Side-chain swaps in a nanobody designed against signal peptidase I

The target is signal peptidase I from Candidatus Wildermuthbacteria: MFSYFLVKEQSMEPFCREGDFVVINRMSYLFSRPKVGQLVVLKDPRDPSRHIIKRIVALKDSFVWVEGDNKERSTDSRDFGWVSVKALLGQAKVVKRPSR

The starting binder is a nanobody, numbered sequentially along its chain: QVKLEESGGGLVQAGGSLRLSCAASGRTSSLDLMGWFRQTPGKERELVAAIIRSNGETHYADSVKGRFTISRDNAKSTVYLQMNSLKPEDTAVYYCAALDPYYYLLYWGPGTQVTVSS

Modelled complex:
Amino acid sequence: MFSYFLVKEQSMEPFCREGDFVVINRMSYLFSRPKVGQLVVLKDPRDPSRHIIKRIVALKDSFVWVEGDNKERSTDSRDFGWVSVKALLGQAKVVKRPSR
Amino acid sequence: QVKLEESGGGLVQAGGSLRLSCAASGRTSSLDLMGWFRQTPGKERELVAAIIRSNGETHYADSVKGRFTISRDNAKSTVYLQMNSLKPEDTAVYYCAALDPYYYLLYWGPGTQVTVSS
């Protein structure tokens, strides 16, 4: 089971850019625990109608600490704290477009 | 393993219409996200439209919303782009793309030229 998101924000630049697609494996955490360094899509804790893409930086029990790779332009755990693993949609991978 | 082949491009007057087709052959059963990108010289390929074959969900670039419609025929492993109300700025090479989500592989067709004259 997969979900697909079009990147519309800058919080993960330069890793992925606006206009890239990300593929989410919705089964990622059924049988495996989250790991530091994984790219994830999650519900925005401040606005659950939105999804955001971040990187797992730390783990604690059933919680993750997430940050955007573009630290200056990311609203993340530094602003809203620890996030429940249940809020993760799954592990994401970026579909790279050919460069010019 | 997978081959994409576009058709339907050409020269058309502004305000006209074209229908692009992209047929996938080979190991097509796992291809899910399919769609169209376009490119002008010196620029990156930009998304035009995409469809998720498994559920029919569509995505469009803002510049084509209301004018272009993407559709699918899963029995033929084919997607279509109906392009209406064409503008000179729609002139580009249009590339079909297809994603195998199990291997994170993005396949591309050779491209088809669309030229919209004023």

All structures and binding effects described here come from computation, not measurement.

With P101S, the binder is predicted to bind the target less readily than the starting design, which remains the baseline. Pro101, in the binder's CDR3 loop, rests against target Phe2 and Tyr4. Serine gives no reliable pose, perhaps because it lacks both the nonpolar ring and the stiffness of proline.

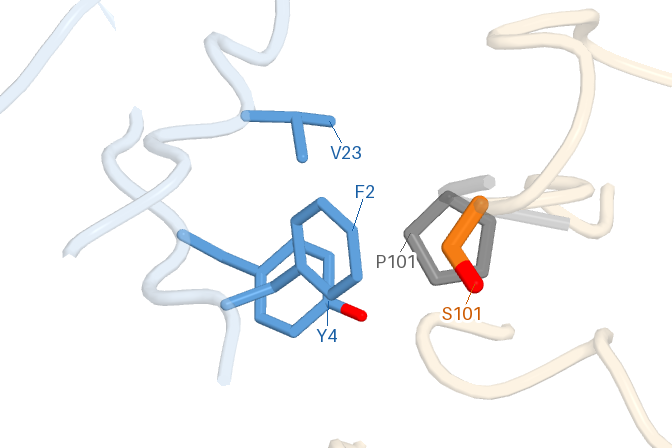
P101S is shown with the old side chain in gray, the new one in orange, and target Phe2, Tyr4 and Val23 in blue. In every panel, a dashed line is a polar contact in that particular model; the discussion ignores those that don't recur across predictions.

Binding is evaluated for L33Y with I52L, a pair predicted to hurt it greatly. In the baseline, binder Leu33 in CDR1 touches target Tyr4 and Phe21, and binder Ile52 in CDR2 touches the same Tyr4. The new design cannot be placed with confidence, and it does not show which swap is responsible.

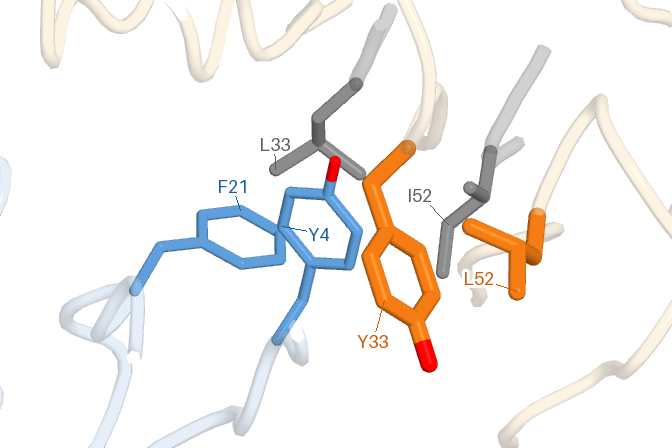
L33Y and I52L are shown with target Tyr4 and Phe21.

Relative to the baseline, L33R with L99Y gives a roughly equivalent predicted binder. The pose differs, however. Both leucines lay against target Tyr4 and nearby nonpolar residues. Binder Arg33 instead hydrogen-bonds to the backbone of target Leu30 and touches Phe31, while binder Tyr99 lies along target Leu30 to Ser32 and hydrogen-bonds to the backbone of the target's own Arg33. The swaps are not kept.

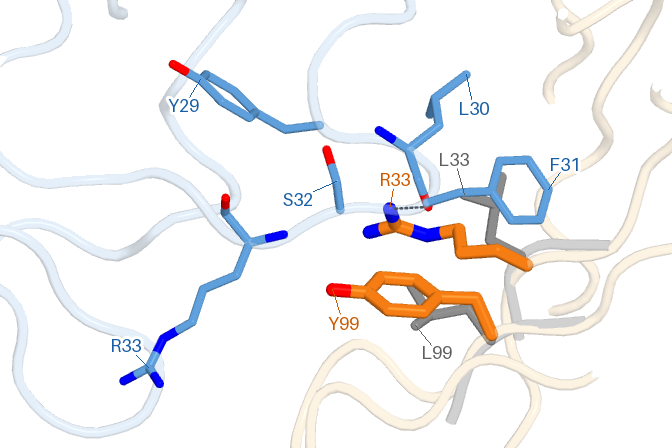
L33R and L99Y are shown with target Tyr29 to Arg33, the old binder overlaid on the new pose.

With L33Y alone, the binder is predicted to bind more readily, and this design becomes the baseline. Tyr33 meets target Tyr4 and Phe21 as leucine did, and its ring may fit these aromatic partners better. Elsewhere, binder Phe37 trades target Arg97 for Leu6 and Phe21, and binder Leu99 gains a contact with target Phe21 that binder Leu47 loses. The result implicates I52L in the earlier double swap, at least alongside Tyr33.

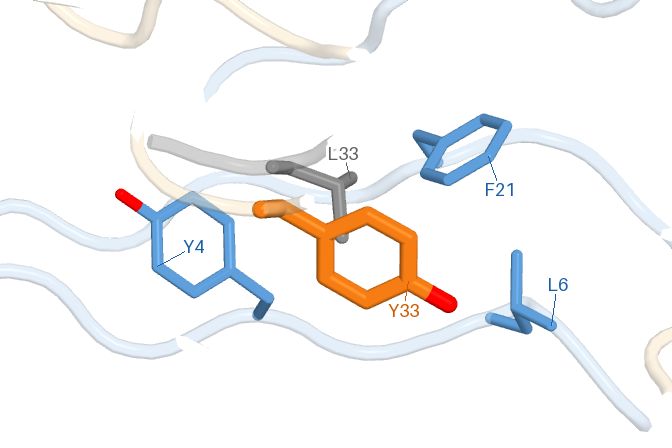
L33Y is shown with target Tyr4, Leu6 and Phe21.

Y104R with L106V, both in CDR3, is predicted to hurt binding severely. Binder Tyr104 lies against target Val23, Lys93 and Val95, and binder Leu106 against target Phe21 and Val95. No dependable pose emerges after the swaps. Together they may leave this largely nonpolar patch poorly covered, but their effects cannot be separated.

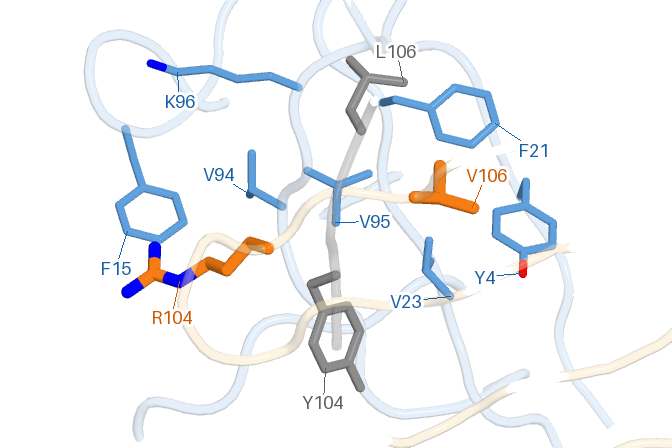
Y104R and L106V are shown with target residues including Phe21, Val23, Val95 and Lys96.

Compared with the baseline, L99W with Y104H makes a far poorer predicted binder. Binder Leu99, in CDR3, contacts target Phe21, Val23 and Val95, sharing both valines with binder Tyr104. Tryptophan may be too bulky here, or histidine too small and polar, but the new pose is too uncertain to say.

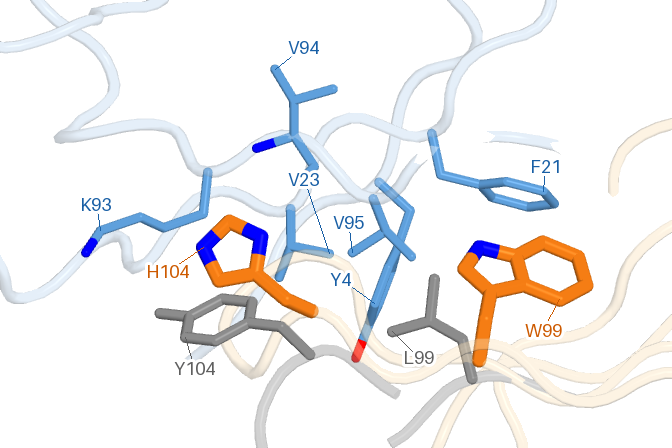
L99W and Y104H are overlaid on the earlier pose near target Phe21, Val23, Lys93 and Val95.

Carrying I52R, the binder is expected to bind much less readily. Ile52 offers target Tyr4 a compact nonpolar surface, whereas the arginine design finds no convincing placement. Since leucine also fares badly here, the position seems to depend on isoleucine's shape as well as its hydrophobicity.

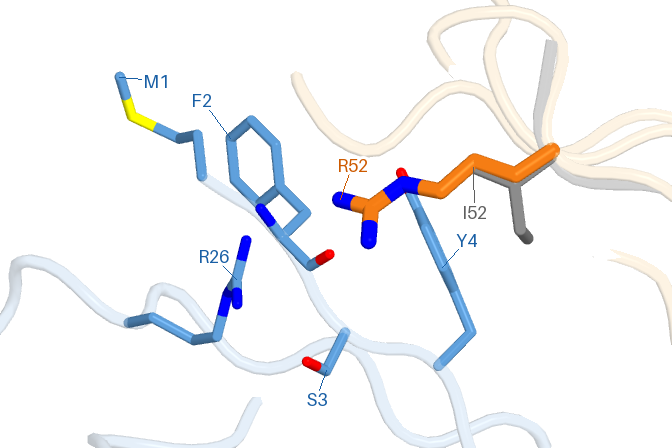
I52R is overlaid on the earlier pose near target Met1 to Tyr4 and Arg26.

P101S is evaluated again, now alongside Tyr33, and greatly hurts predicted binding. Binder Pro101 still sits against target Phe2 and Tyr4 in the baseline, and serine again leaves the pose unresolved. The tyrosine evidently does not compensate for losing the proline.

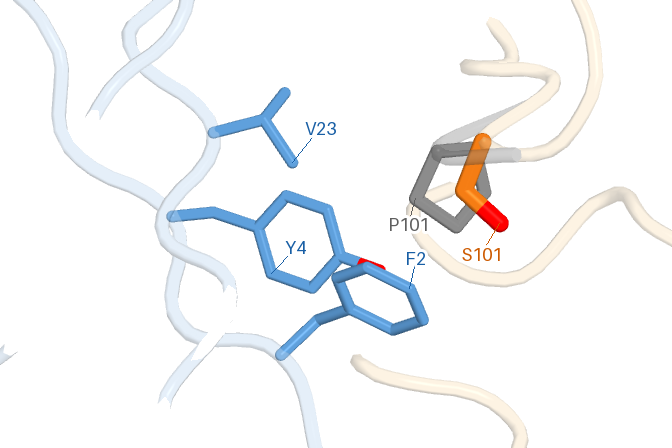
P101S is overlaid on the earlier pose near target Phe2, Tyr4 and Val23.

Relative to the baseline, Y104T makes a much poorer predicted binder. Binder Tyr104 spans target Val23, Lys93 and Val95, and threonine is probably too short to do so, although no trustworthy pose is available to confirm this.

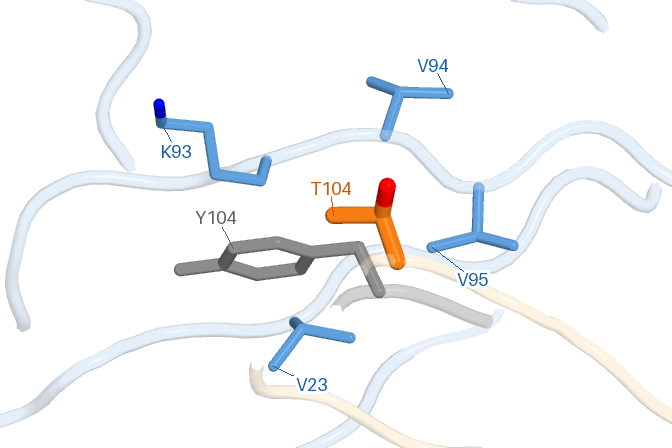
Y104T is overlaid on the earlier pose near target Val23, Lys93, Val94 and Val95.

With Y104W and L106M, the binder is predicted to bind far less readily. Both swaps preserve the broad character of the binder residues covering target Phe21, Val23 and Val95, yet the complex cannot be modelled reliably. Hydrophobic bulk alone appears insufficient, and the L33Y design remains the baseline.

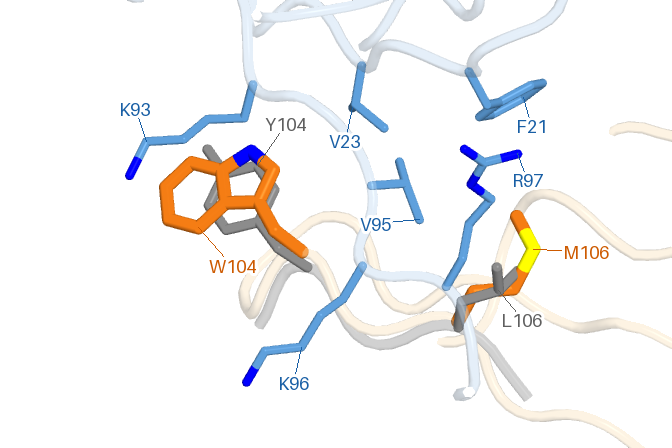
Y104W and L106M are shown with target residues including Phe21, Val23, Lys93 and Val95.

Binding is evaluated for L99I with Y104R, a pair predicted to help, and both enter the baseline. Binder Ile99 keeps target Phe21 and Val95 and exchanges Val23 for Tyr4. Binder Arg104 gives up the target valines, still touches Lys93, and forms a backbone-to-backbone hydrogen bond with target Lys96, as binder Leu106 now does too. Binder Tyr107 and Trp108 gain contacts with target Pro98 and Arg97, respectively, while contacts with target Leu6 and a salt bridge from binder Glu44 to target Arg97 are lost. The new backbone pairing may outweigh these losses. Neither swap earns the credit alone, and the earlier result with L106V suggests that the value of Arg104 depends on its neighbors.

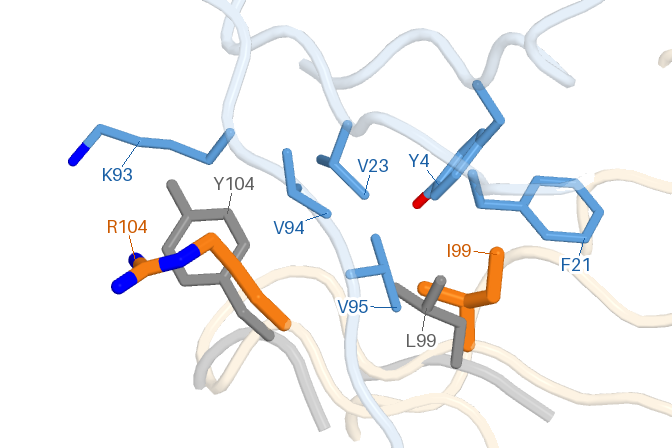
L99I and Y104R are shown with target residues including Tyr4, Phe21, Lys93 and Val95.

Against this baseline, P101L with L105E makes a far poorer predicted binder. Binder Pro101 contacts target Phe2 and Tyr4, and binder Leu105, also in CDR3, contacts target Pro98. The new design has no well-defined pose. Losing proline is a plausible cause, given the serine results, but replacing a nonpolar contact with a charge may also contribute.

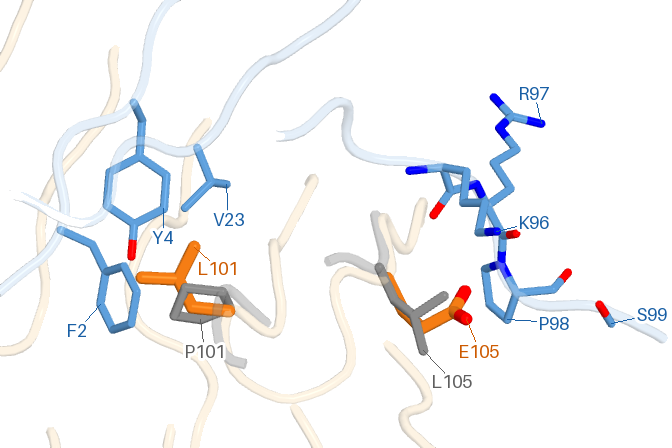
P101L and L105E are overlaid on the earlier pose near target Phe2, Tyr4, Arg97 and Pro98.

With Y33F, the binder is predicted to bind less readily, so tyrosine stays. Binder Phe33 touches target Tyr4 and Phe21 just as Tyr33 does. The hydroxyl therefore seems to matter, but the contacts do not explain why.

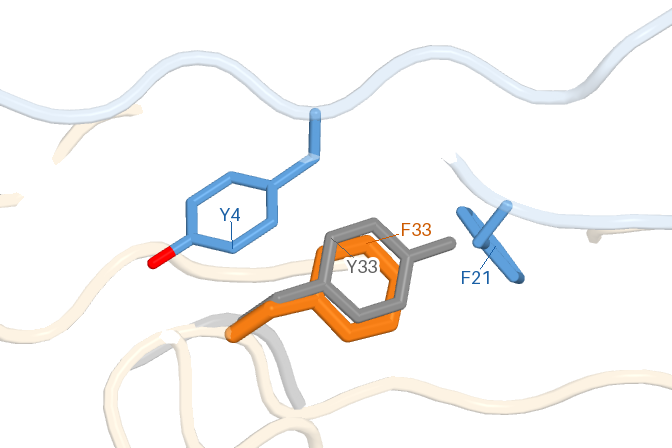
Y33F is shown with target Tyr4 and Phe21.

The CDR1 swap D32A is predicted to hurt binding sharply. Binder Asp32 both touches target Tyr4 and hydrogen-bonds to it. The alanine design lacks a credible pose, and since a methyl group cannot form such a bond, this polar link may help to position the binder.

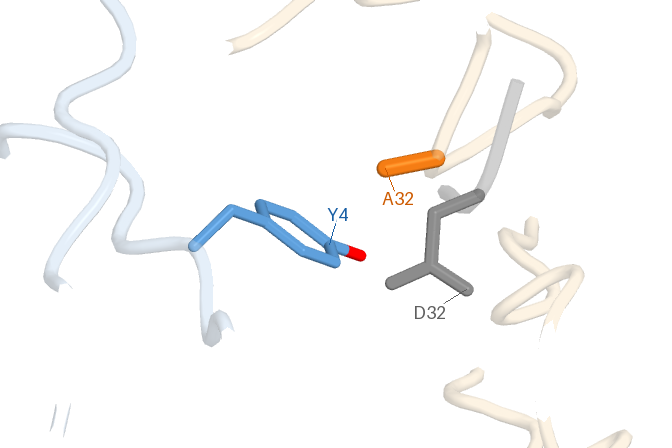
D32A is shown with target Tyr4.

Relative to the baseline, L106P makes a much poorer predicted binder. Binder Leu106 touches target Phe21 and pairs its backbone with that of target Lys96. Proline has no amide hydrogen and restricts the chain, so it may disrupt this pairing, though its pose remains undetermined.

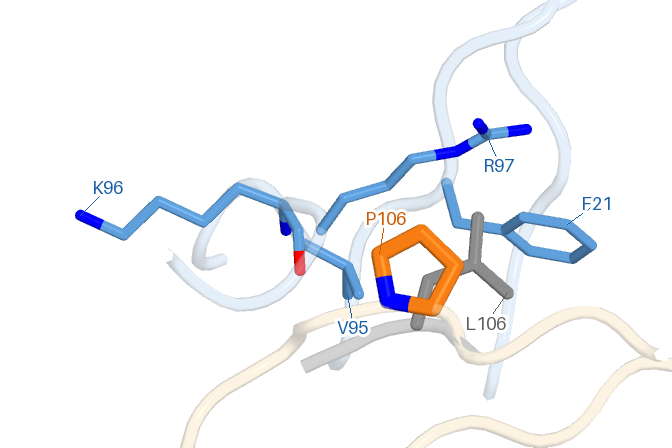
L106P is overlaid on the earlier pose near target Phe21, Val95, Lys96 and Arg97.

With L106I, the binder is predicted to bind more readily, and the swap is kept. Binder Ile106 retains the contact with target Phe21 and the backbone bond to Lys96, and adds contacts with target Val95 and Arg97. Branching close to the backbone favors an extended chain, which may suit the pairing. Valine shares that branching, but it is shorter and is tried only with Y104R on an earlier baseline.

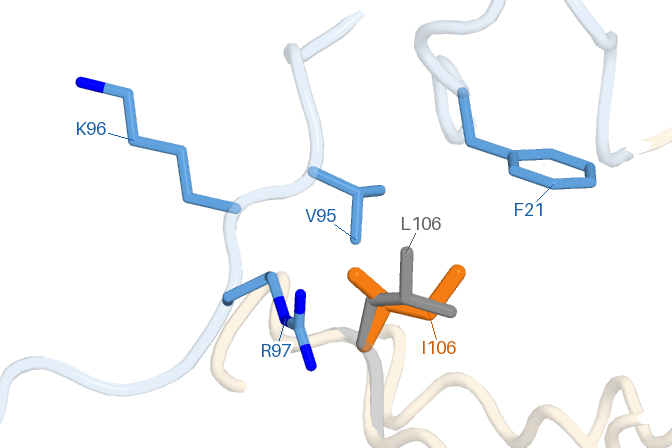
L106I is shown with target Phe21, Val95, Lys96 and Arg97.

The best design carries L33Y, L99I, Y104R and L106I. It is predicted to bind far better than the start, and its interface is modelled with moderate confidence.

Its sequence is: QVKLEESGGGLVQAGGSLRLSCAASGRTSSLDYMGWFRQTPGKERELVAAIIRSNGETHYADSVKGRFTISRDNAKSTVYLQMNSLKPEDTAVYYCAAIDPYYRLIYWGPGTQVTVSS

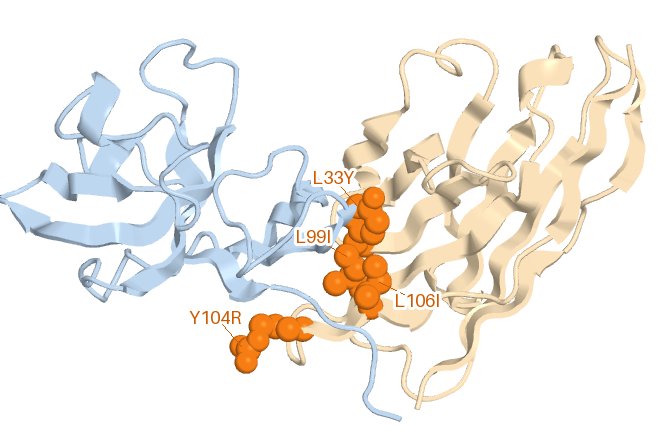
The final complex is shown with the target in pale blue, the binder in pale orange and the changed side chains as orange spheres.

The predictions favor a binder that covers the target's strand residues Phe2, Tyr4, Phe21 and Val23, along with Val95, using closely fitted nonpolar and aromatic side chains. Around target Tyr4, the preferred binder residues are a hydrogen-bonding aspartate at 32, tyrosine over leucine or phenylalanine at 33, isoleucine at 52 and proline at 101. They also favor running CDR3 along the target loop from Val95 to Pro98, with binder positions 104 and 106 bonded to the backbone of target Lys96. Here the best combination is binder Ile99 with Arg104, despite the like charge of nearby target Lys93, together with Leu105 and Ile106.

The predictions disfavor removing the binder's Asp32 or Pro101, putting leucine or arginine at 52, shortening 104 to threonine, and placing proline at 106. Tryptophan at 99 or 104 and glutamate at 105 are suspect as well, though each appears only in a double swap. Even leucine and isoleucine are not interchangeable in the modelled binding to this surface.